# Mutating an antibody Fv against a PadR-family regulator

The target is Transcription regulator PadR N-terminal domain-containing protein, from Alphaproteobacteria.

Target sequence: MRLLVLAMLAETPRHGYEIIKAIEERFGGSYSPSPGVIYPTLAWLDDMGYAVVEAESGARKRYRVTPEGEAFLTANRAAADDLLARGAHGEGGRRPDMPPPVLRAMENLKLAMRLRLRTGPLDETAAEAIASALDAAALAVERSR

Starting Fv, numbered sequentially along each chain: VH: QVQLQESGPGLVKPSETLSLTCTVSGFSLTNHMLHWVRQAPGKGLEWLGVIARDGYEYYNTPFTSRLTISVDTSKNQFSLKLSSVTAADTAVYYCARENHGALDHWGQGTLVTVSS VL: EIVLTQSPDFQSVTPKEKVTITCRASQSVFSNLHWYQQKPDQSPKLLIKHASTLESGIPSRFSGSGSGTDFTLTINSLEAEDAATYYCQQSRLFPYTFGQGTKLEIK

Predicted complex (target, then binder):
Amino acid sequence: MRLLVLAMLAETPRHGYEIIKAIEERFGGSYSPSPGVIYPTLAWLDDMGYAVVEAESGARKRYRVTPEGEAFLTANRAAADDLLARGAHGEGGRRPDMPPPVLRAMENLKLAMRLRLRTGPLDETAAEAIASALDAAALAVERSR
Amino acid sequence: QVQLQESGPGLVKPSETLSLTCTVSGFSLTNHMLHWVRQAPGKGLEWLGVIARDGYEYYNTPFTSRLTISVDTSKNQFSLKLSSVTAADTAVYYCARENHGALDHWGQGTLVTVSS
Amino acid sequence: EIVLTQSPDFQSVTPKEKVTITCRASQSVFSNLHWYQQKPDQSPKLLIKHASTLESGIPSRFSGSGSGTDFTLTINSLEAEDAATYYCQQSRLFPYTFGQGTKLEIK
Repeated sequence: MRLLVLAMLAETPRHGYEIIKAIEERFGGSYSPSPGVIYPTLAWLDDMGYAVVEAESGARKRYRVTPEGEAFLTANRAAADDLLARGAHGEGGRRPDMPPPVLRAMENLKLAMRLRLRTGPLDETAAEAIASALDAAALAVERSR
Repeated sequence: QVQLQESGPGLVKPSETLSLTCTVSGFSLTNHMLHWVRQAPGKGLEWLGVIARDGYEYYNTPFTSRLTISVDTSKNQFSLKLSSVTAADTAVYYCARENHGALDHWGQGTLVTVSS
Repeated sequence: EIVLTQSPDFQSVTPKEKVTITCRASQSVFSNLHWYQQKPDQSPKLLIKHASTLESGIPSRFSGSGSGTDFTLTINSLEAEDAATYYCQQSRLFPYTFGQGTKLEIK
């Protein structure tokens, strides 16, 4: 979510409600993030120096990416572009009852794997490290209440 | 441990400003928004507004001209000011913490009576 | 503004019965709907978040279901301590809104 929101701000300065609408539209109307997800995300980006509020007050605050935020996006450009492209692919038939945080995490994992494989084949050590992390996550999922 | 506690005067005269403070502890203000909710005696819950750590705020439509919510991160405090009060503003006032849309922790509430 | 309409407004029930409370939204809130219990002279207490996720420390006799506009809170064997007023709340859009409440009493 953080990287996705930052990427949208780099396209154009946006109000928080515009970010919510943009994400909803990008997911074909099947997902809409709550203000309770978006506005703490914007506050975090501001704390990190990746975004700032333009001089507007109240509910109409407009957020703008900073030079530090653009540098962070450049370092993660392929991941950000893939996140922006995912809504357009029409993945709406997959896991319609999956909670939004879990769906987002699953999509981030898929992206991370795709990007790693683009840099070259996994050697045995890297493959074992990735497999170990995935096994630990599966165990944590099984233990979740 | 997450805690929220409202404080302020229990009696306010008509036309004056109702002023309340919520003192919070046990969580990061960066990750959570604070809400004000009130309940008139024998009535349901009424959402008043919200504030984030960075000063983002949103007020319910009937209150946009009278309500101010503010945050002082150095004191772990959120404040509510409601101007030009009438008897209709008599209620128990709650502050509550949000976690991803749900108000998962509430203060004990403070009764404010508007009377001459 | 999203209006939440609860049904019933009031219900008198016998212990150990199954109780169902509904909440209907005037437009889709997806799964951004939450349920609260409020006992007399107490603060509201979160029961169910995101339509169906039980909050930590809440008895398993409570459950929630639904998405979009139609939601249900179920109490699968009412206990005497469950006498309270129940509220739904949406978090899809500001202003956040609450249902009018459902009061449960024990016969």

All structures and outcomes here are computed predictions, untested by experiment.

## Step 1: heavy D54W / light F30T

What happens with tryptophan in CDR-H2 and threonine in CDR-L1?

Prediction: The pair scores below the starting design, which remains the current lead. Neither is placed reliably on the target, so contacts cannot explain the difference.

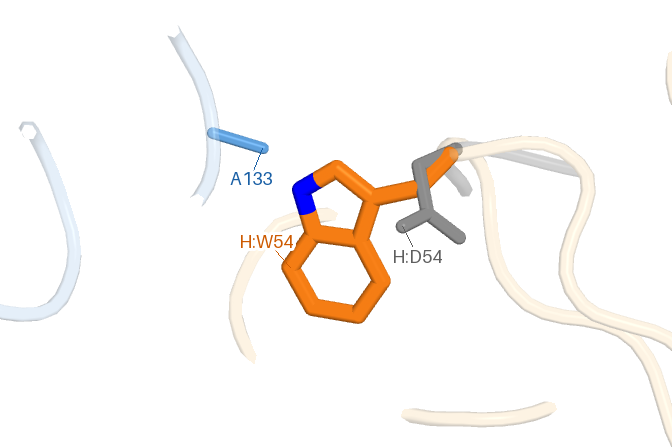
Heavy D54W near target Ala133, with the old binder overlaid on the new pose (old side chain gray, new orange, target blue). Throughout, dashed lines are the polar contacts of just the one model drawn; the text counts only contacts that most of the models share.

## Step 2: heavy R53Y

How does trading a CDR-H2 positive charge for an aromatic ring fare?

Prediction: Predicted affinity falls, and heavy Arg53 stays. The binding geometry is uncertain before and after, leaving the cause open.

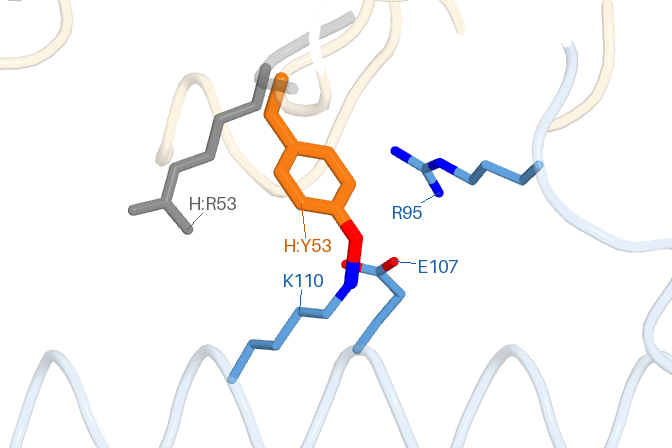
Heavy R53Y with target Arg95, Glu107 and Lys110, the old binder overlaid on the new pose.

## Step 3: light R92K

Does swapping one positive residue for another in CDR-L3 matter?

Prediction: The variant is more likely to bind, by the model, and becomes the current lead. A credible pose emerges, in which light Lys92 forms a salt bridge with target Glu24 and rests against target Ser32. Arginine could also pair with glutamate, so lysine's smaller tip may simply fit better.

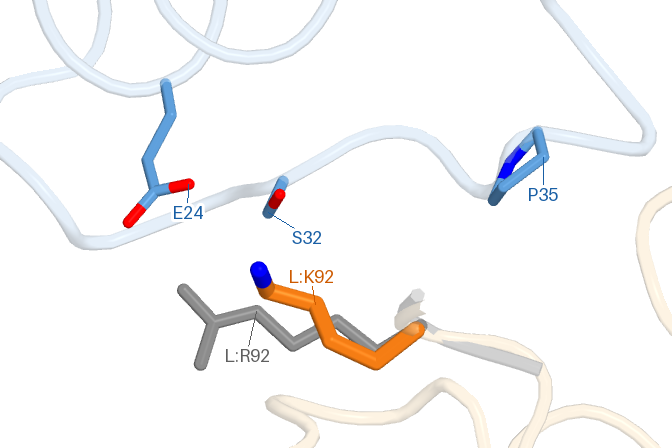
Light R92K with target Glu24, Ser32 and Pro35.

## Step 4: light Y96N

What follows when a CDR-L3 tyrosine becomes a small amide?

Prediction: The design scores far below the current lead. Light Tyr96 hydrogen-bonds to target Ser34 and the Gly36 backbone while lying against Pro35. With asparagine the pose becomes uncertain, probably because it is too short to reach these partners.

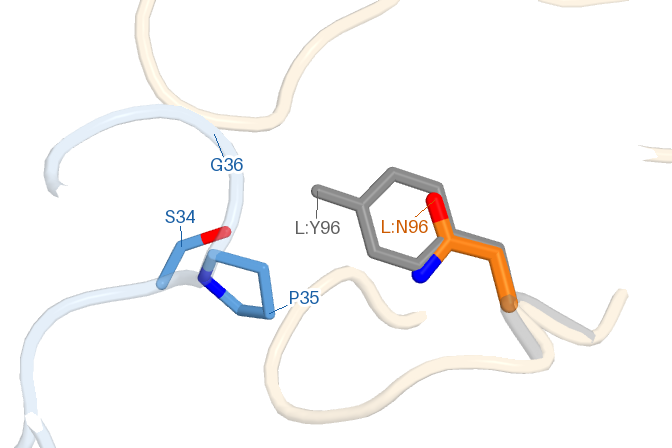
Light Y96N overlaid on the earlier pose, with target Ser34, Pro35 and Gly36.

## Step 5: light Y96V

What about hydrophobic valine at the same position?

Prediction: Predicted affinity falls sharply, so light Tyr96 is kept. Valine's side chain can make neither hydrogen bond, and no dependable pose remains. Both replacements suggest that this site needs the ring's reach and its hydroxyl.

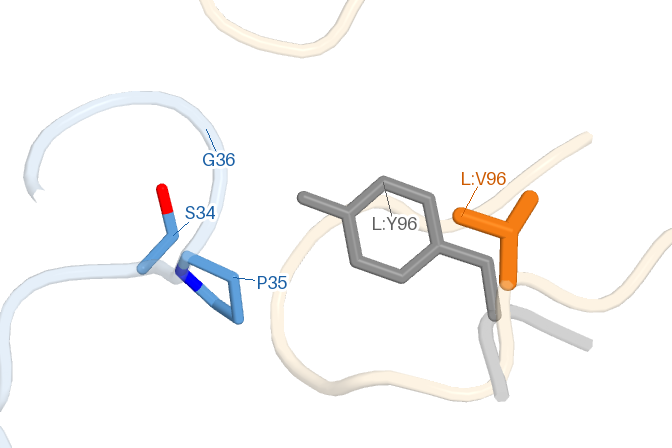
Light Y96V with target Ser34, Pro35 and Gly36.

## Step 6: heavy E98Q

What does neutralizing this CDR-H3 acid do?

Prediction: By the model, binding is much less likely, and the mutation is dropped. Heavy Glu98 hydrogen-bonds to the backbone of target Gly36, whereas the variant has no settled placement. Glutamine is similar in size and can also hydrogen-bond, so the missing charge may be responsible.

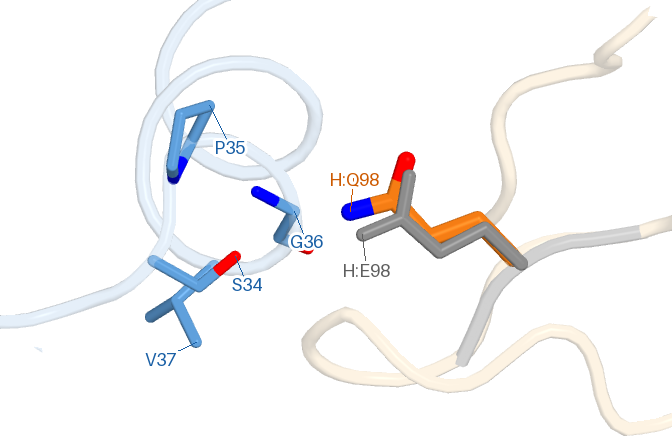
Heavy E98Q overlaid on the earlier pose, with target Ser34 through Val37.

## Step 7: heavy T30F / light F30N

What if CDR-H1 gains a ring while CDR-L1 gives one up?

Prediction: The pair scores far below the current lead and is discarded. Heavy Thr30 touches target Trp44 and hydrogen-bonds to Asp47, while light Phe30 lies across target Glu24 and Gly29 through Ser32. The variant cannot be placed reliably, and either mutation could be the cause.

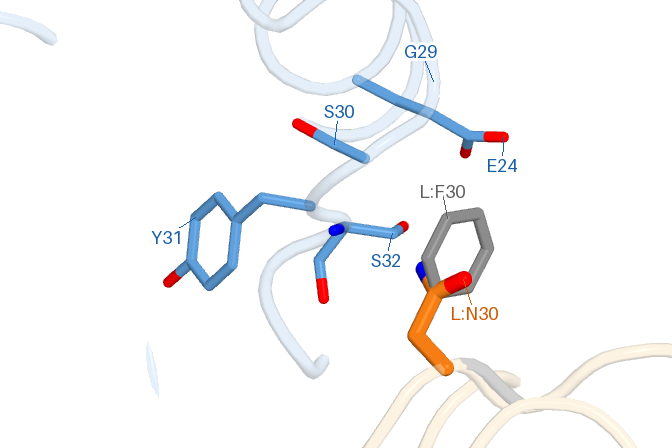
Light F30N overlaid on the earlier pose, with target Glu24 and Gly29 through Ser32.

## Step 8: heavy Y56F

How does removing a hydroxyl from CDR-H2 play out?

Prediction: Predicted affinity falls, leaving the current lead in place. Heavy Tyr56 sits against target Tyr39 and Ala59. Phenylalanine keeps the ring, yet the pose becomes doubtful, suggesting a polar role for the hydroxyl.

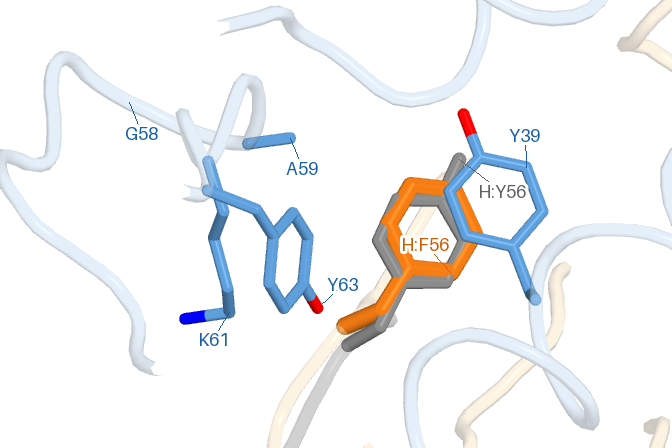
Heavy Y56F with target Tyr39, Ala59, Lys61 and Tyr63.

## Step 9: heavy D54E

What comes of lengthening a CDR-H2 acid by one carbon?

Prediction: The variant is far less likely to bind, by the model, so aspartate stays. Heavy Asp54 touches target Ala43, hydrogen-bonds to Tyr63, and uses its own backbone to hydrogen-bond to target Lys61. Glutamate yields no trustworthy pose, perhaps because it overshoots these partners.

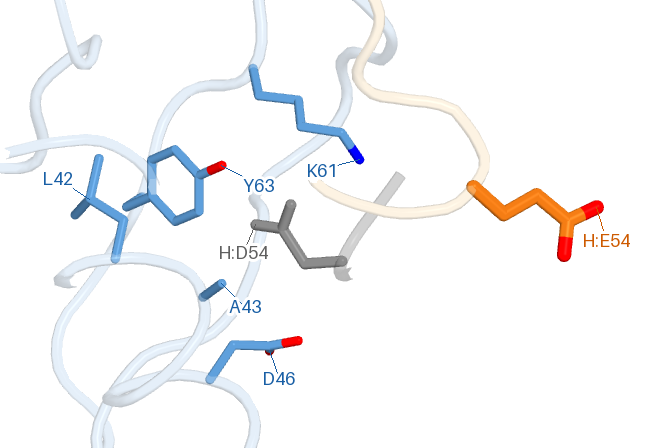
Heavy D54E overlaid on the earlier pose, with target Ala43, Asp46, Lys61 and Tyr63.

## Step 10: heavy Y56K

How does lysine compare with this CDR-H2 tyrosine?

Prediction: It scores far below the current lead, and heavy Tyr56 is retained. The variant's placement is unclear. A flexible, charged chain is probably a poor substitute for a flat ring against target Tyr39 and Ala59.

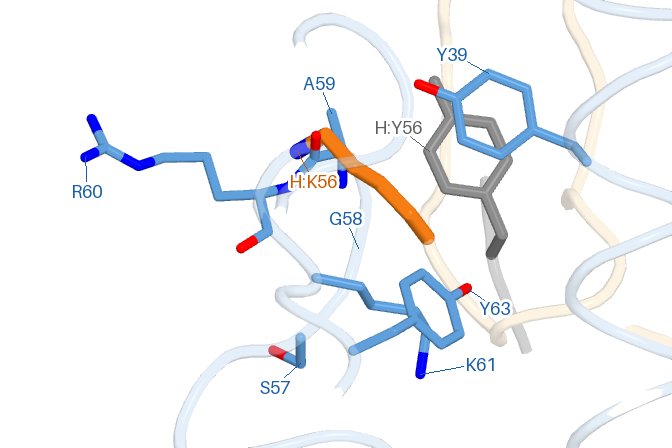
Heavy Y56K overlaid on the earlier pose, with target Tyr39, Ala59, Arg60 and Lys61.

## Step 11: heavy G101V

What happens when a CDR-H3 glycine gains a branched side chain?

Prediction: Binding becomes less likely, by the model, so glycine stays. Heavy Gly101 only grazes target Ser34 and Gly36, and valine finds no lasting contact. Heavy His100 trades its packing on target Val37 for a hydrogen bond between their backbones, and heavy Glu98 loses its bond to target Gly36. The added bulk may reshape the loop unfavorably.

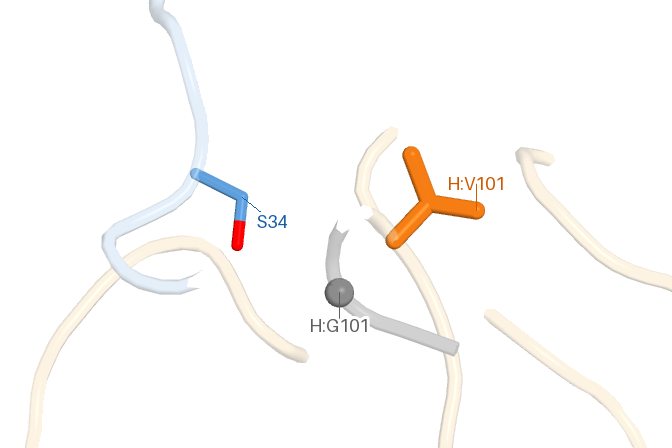
Heavy G101V with target Ser34.

## Step 12: heavy H100Y / light K92R

What results from tyrosine in CDR-H3 together with arginine in CDR-L3?

Prediction: Predicted affinity falls steeply, and neither mutation is kept. In the current lead, heavy His100 touches target Val37, and light Lys92 engages target Glu24 and Ser32. The variant has no reliable pose. Undoing step 3 probably contributes, but the tyrosine's effect cannot be separated.

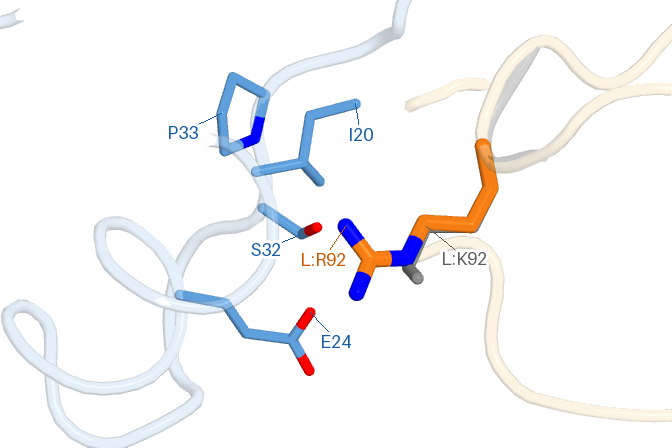
Light K92R overlaid on the earlier pose, with target Ile20, Glu24, Ser32 and Pro33.

## Step 13: heavy R53E

What does reversing a CDR-H2 charge do?

Prediction: The result scores far below the current lead and is set aside. Heavy Arg53 lies against target Asp47 and forms a salt bridge with it. Glutamate leaves the pose unresolved, plausibly because attraction turns into repulsion.

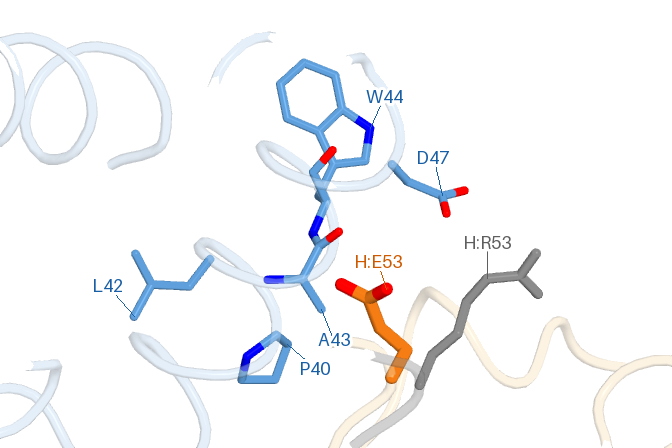
Heavy R53E overlaid on the earlier pose, with target Ala43, Trp44 and Asp47.

## Step 14: heavy H100E

How does an acid fare in place of the CDR-H3 histidine?

Prediction: Predicted affinity rises, making this the current lead. Heavy Glu100 rests on target Val37 as histidine did, while heavy Glu98 loses its hydrogen bond to target Gly36. These contacts do not explain the gain, though they suggest that bond is dispensable.

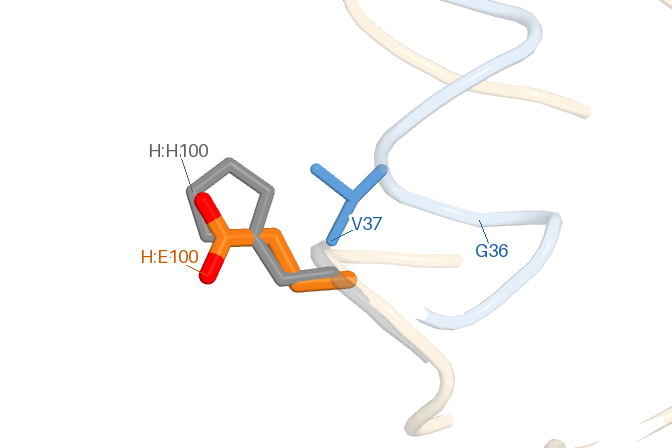
Heavy H100E with target Gly36 and Val37.

## Step 15: heavy E57D/E98D

What if two acids, in CDR-H2 and CDR-H3, are each shortened?

Prediction: The pair scores above the current lead and is carried forward. Heavy position 57 has no consistent target contact either way. Heavy Glu98 brushed target Ser34 and Gly36, and Asp98 brushes only Gly36. The contacts offer no clear reason, and neither mutation can be credited alone.

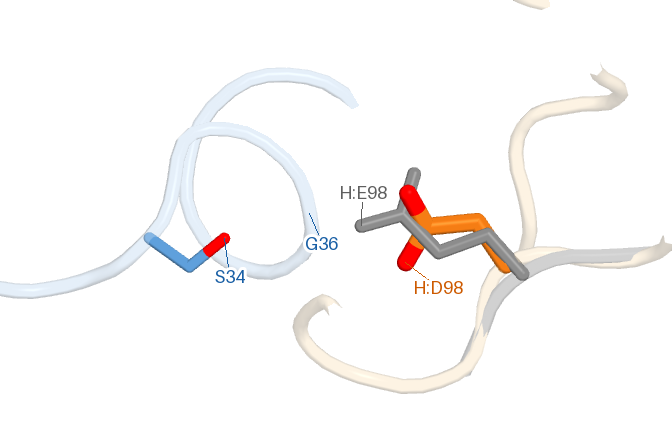
Heavy E98D with target Ser34 and Gly36.

## The final design

The best design combines light R92K with heavy E57D/E98D/H100E. It scores far above the start, with moderate confidence in its predicted interface.

Final sequences: VH: QVQLQESGPGLVKPSETLSLTCTVSGFSLTNHMLHWVRQAPGKGLEWLGVIARDGYDYYNTPFTSRLTISVDTSKNQFSLKLSSVTAADTAVYYCARDNEGALDHWGQGTLVTVSS VL: EIVLTQSPDFQSVTPKEKVTITCRASQSVFSNLHWYQQKPDQSPKLLIKHASTLESGIPSRFSGSGSGTDFTLTINSLEAEDAATYYCQQSKLFPYTFGQGTKLEIK

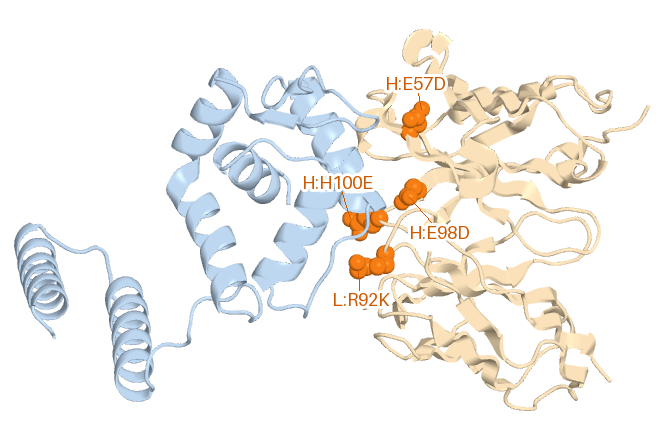
The final complex, with the target pale blue, the binder pale orange and mutated side chains as orange spheres.

## What this target wants from a binder

On the light chain, the predictions favor Lys92 opposite target Glu24, and Tyr96 reaching target Ser34 and Gly36. Light Phe30 covers target Gly29 through Ser32, and light Phe94 meets target Pro35 and Tyr39. Light Asn32 and Ser91 add hydrogen bonds to target Ser32 and Ser34, respectively.

On the heavy chain, they favor positive Arg53 at target Asp47, which heavy Thr30 also hydrogen-bonds. The short acid heavy Asp54 suits target Lys61 and Tyr63, despite the like charge of target Asp46 nearby. Heavy Tyr56 both packs against and hydrogen-bonds to target Tyr39 in the final model, and heavy Met33 covers target Tyr39 and Pro40. In CDR-H3, acids at 98 and 100 and glycine at 101 are preferred, for less clear reasons.

The predictions argue against replacing light Tyr96 or heavy Tyr56, reversing heavy Arg53's charge, lengthening heavy Asp54, neutralizing heavy position 98, or adding bulk at heavy position 101. Even conservative swaps can shift predicted affinity in either direction.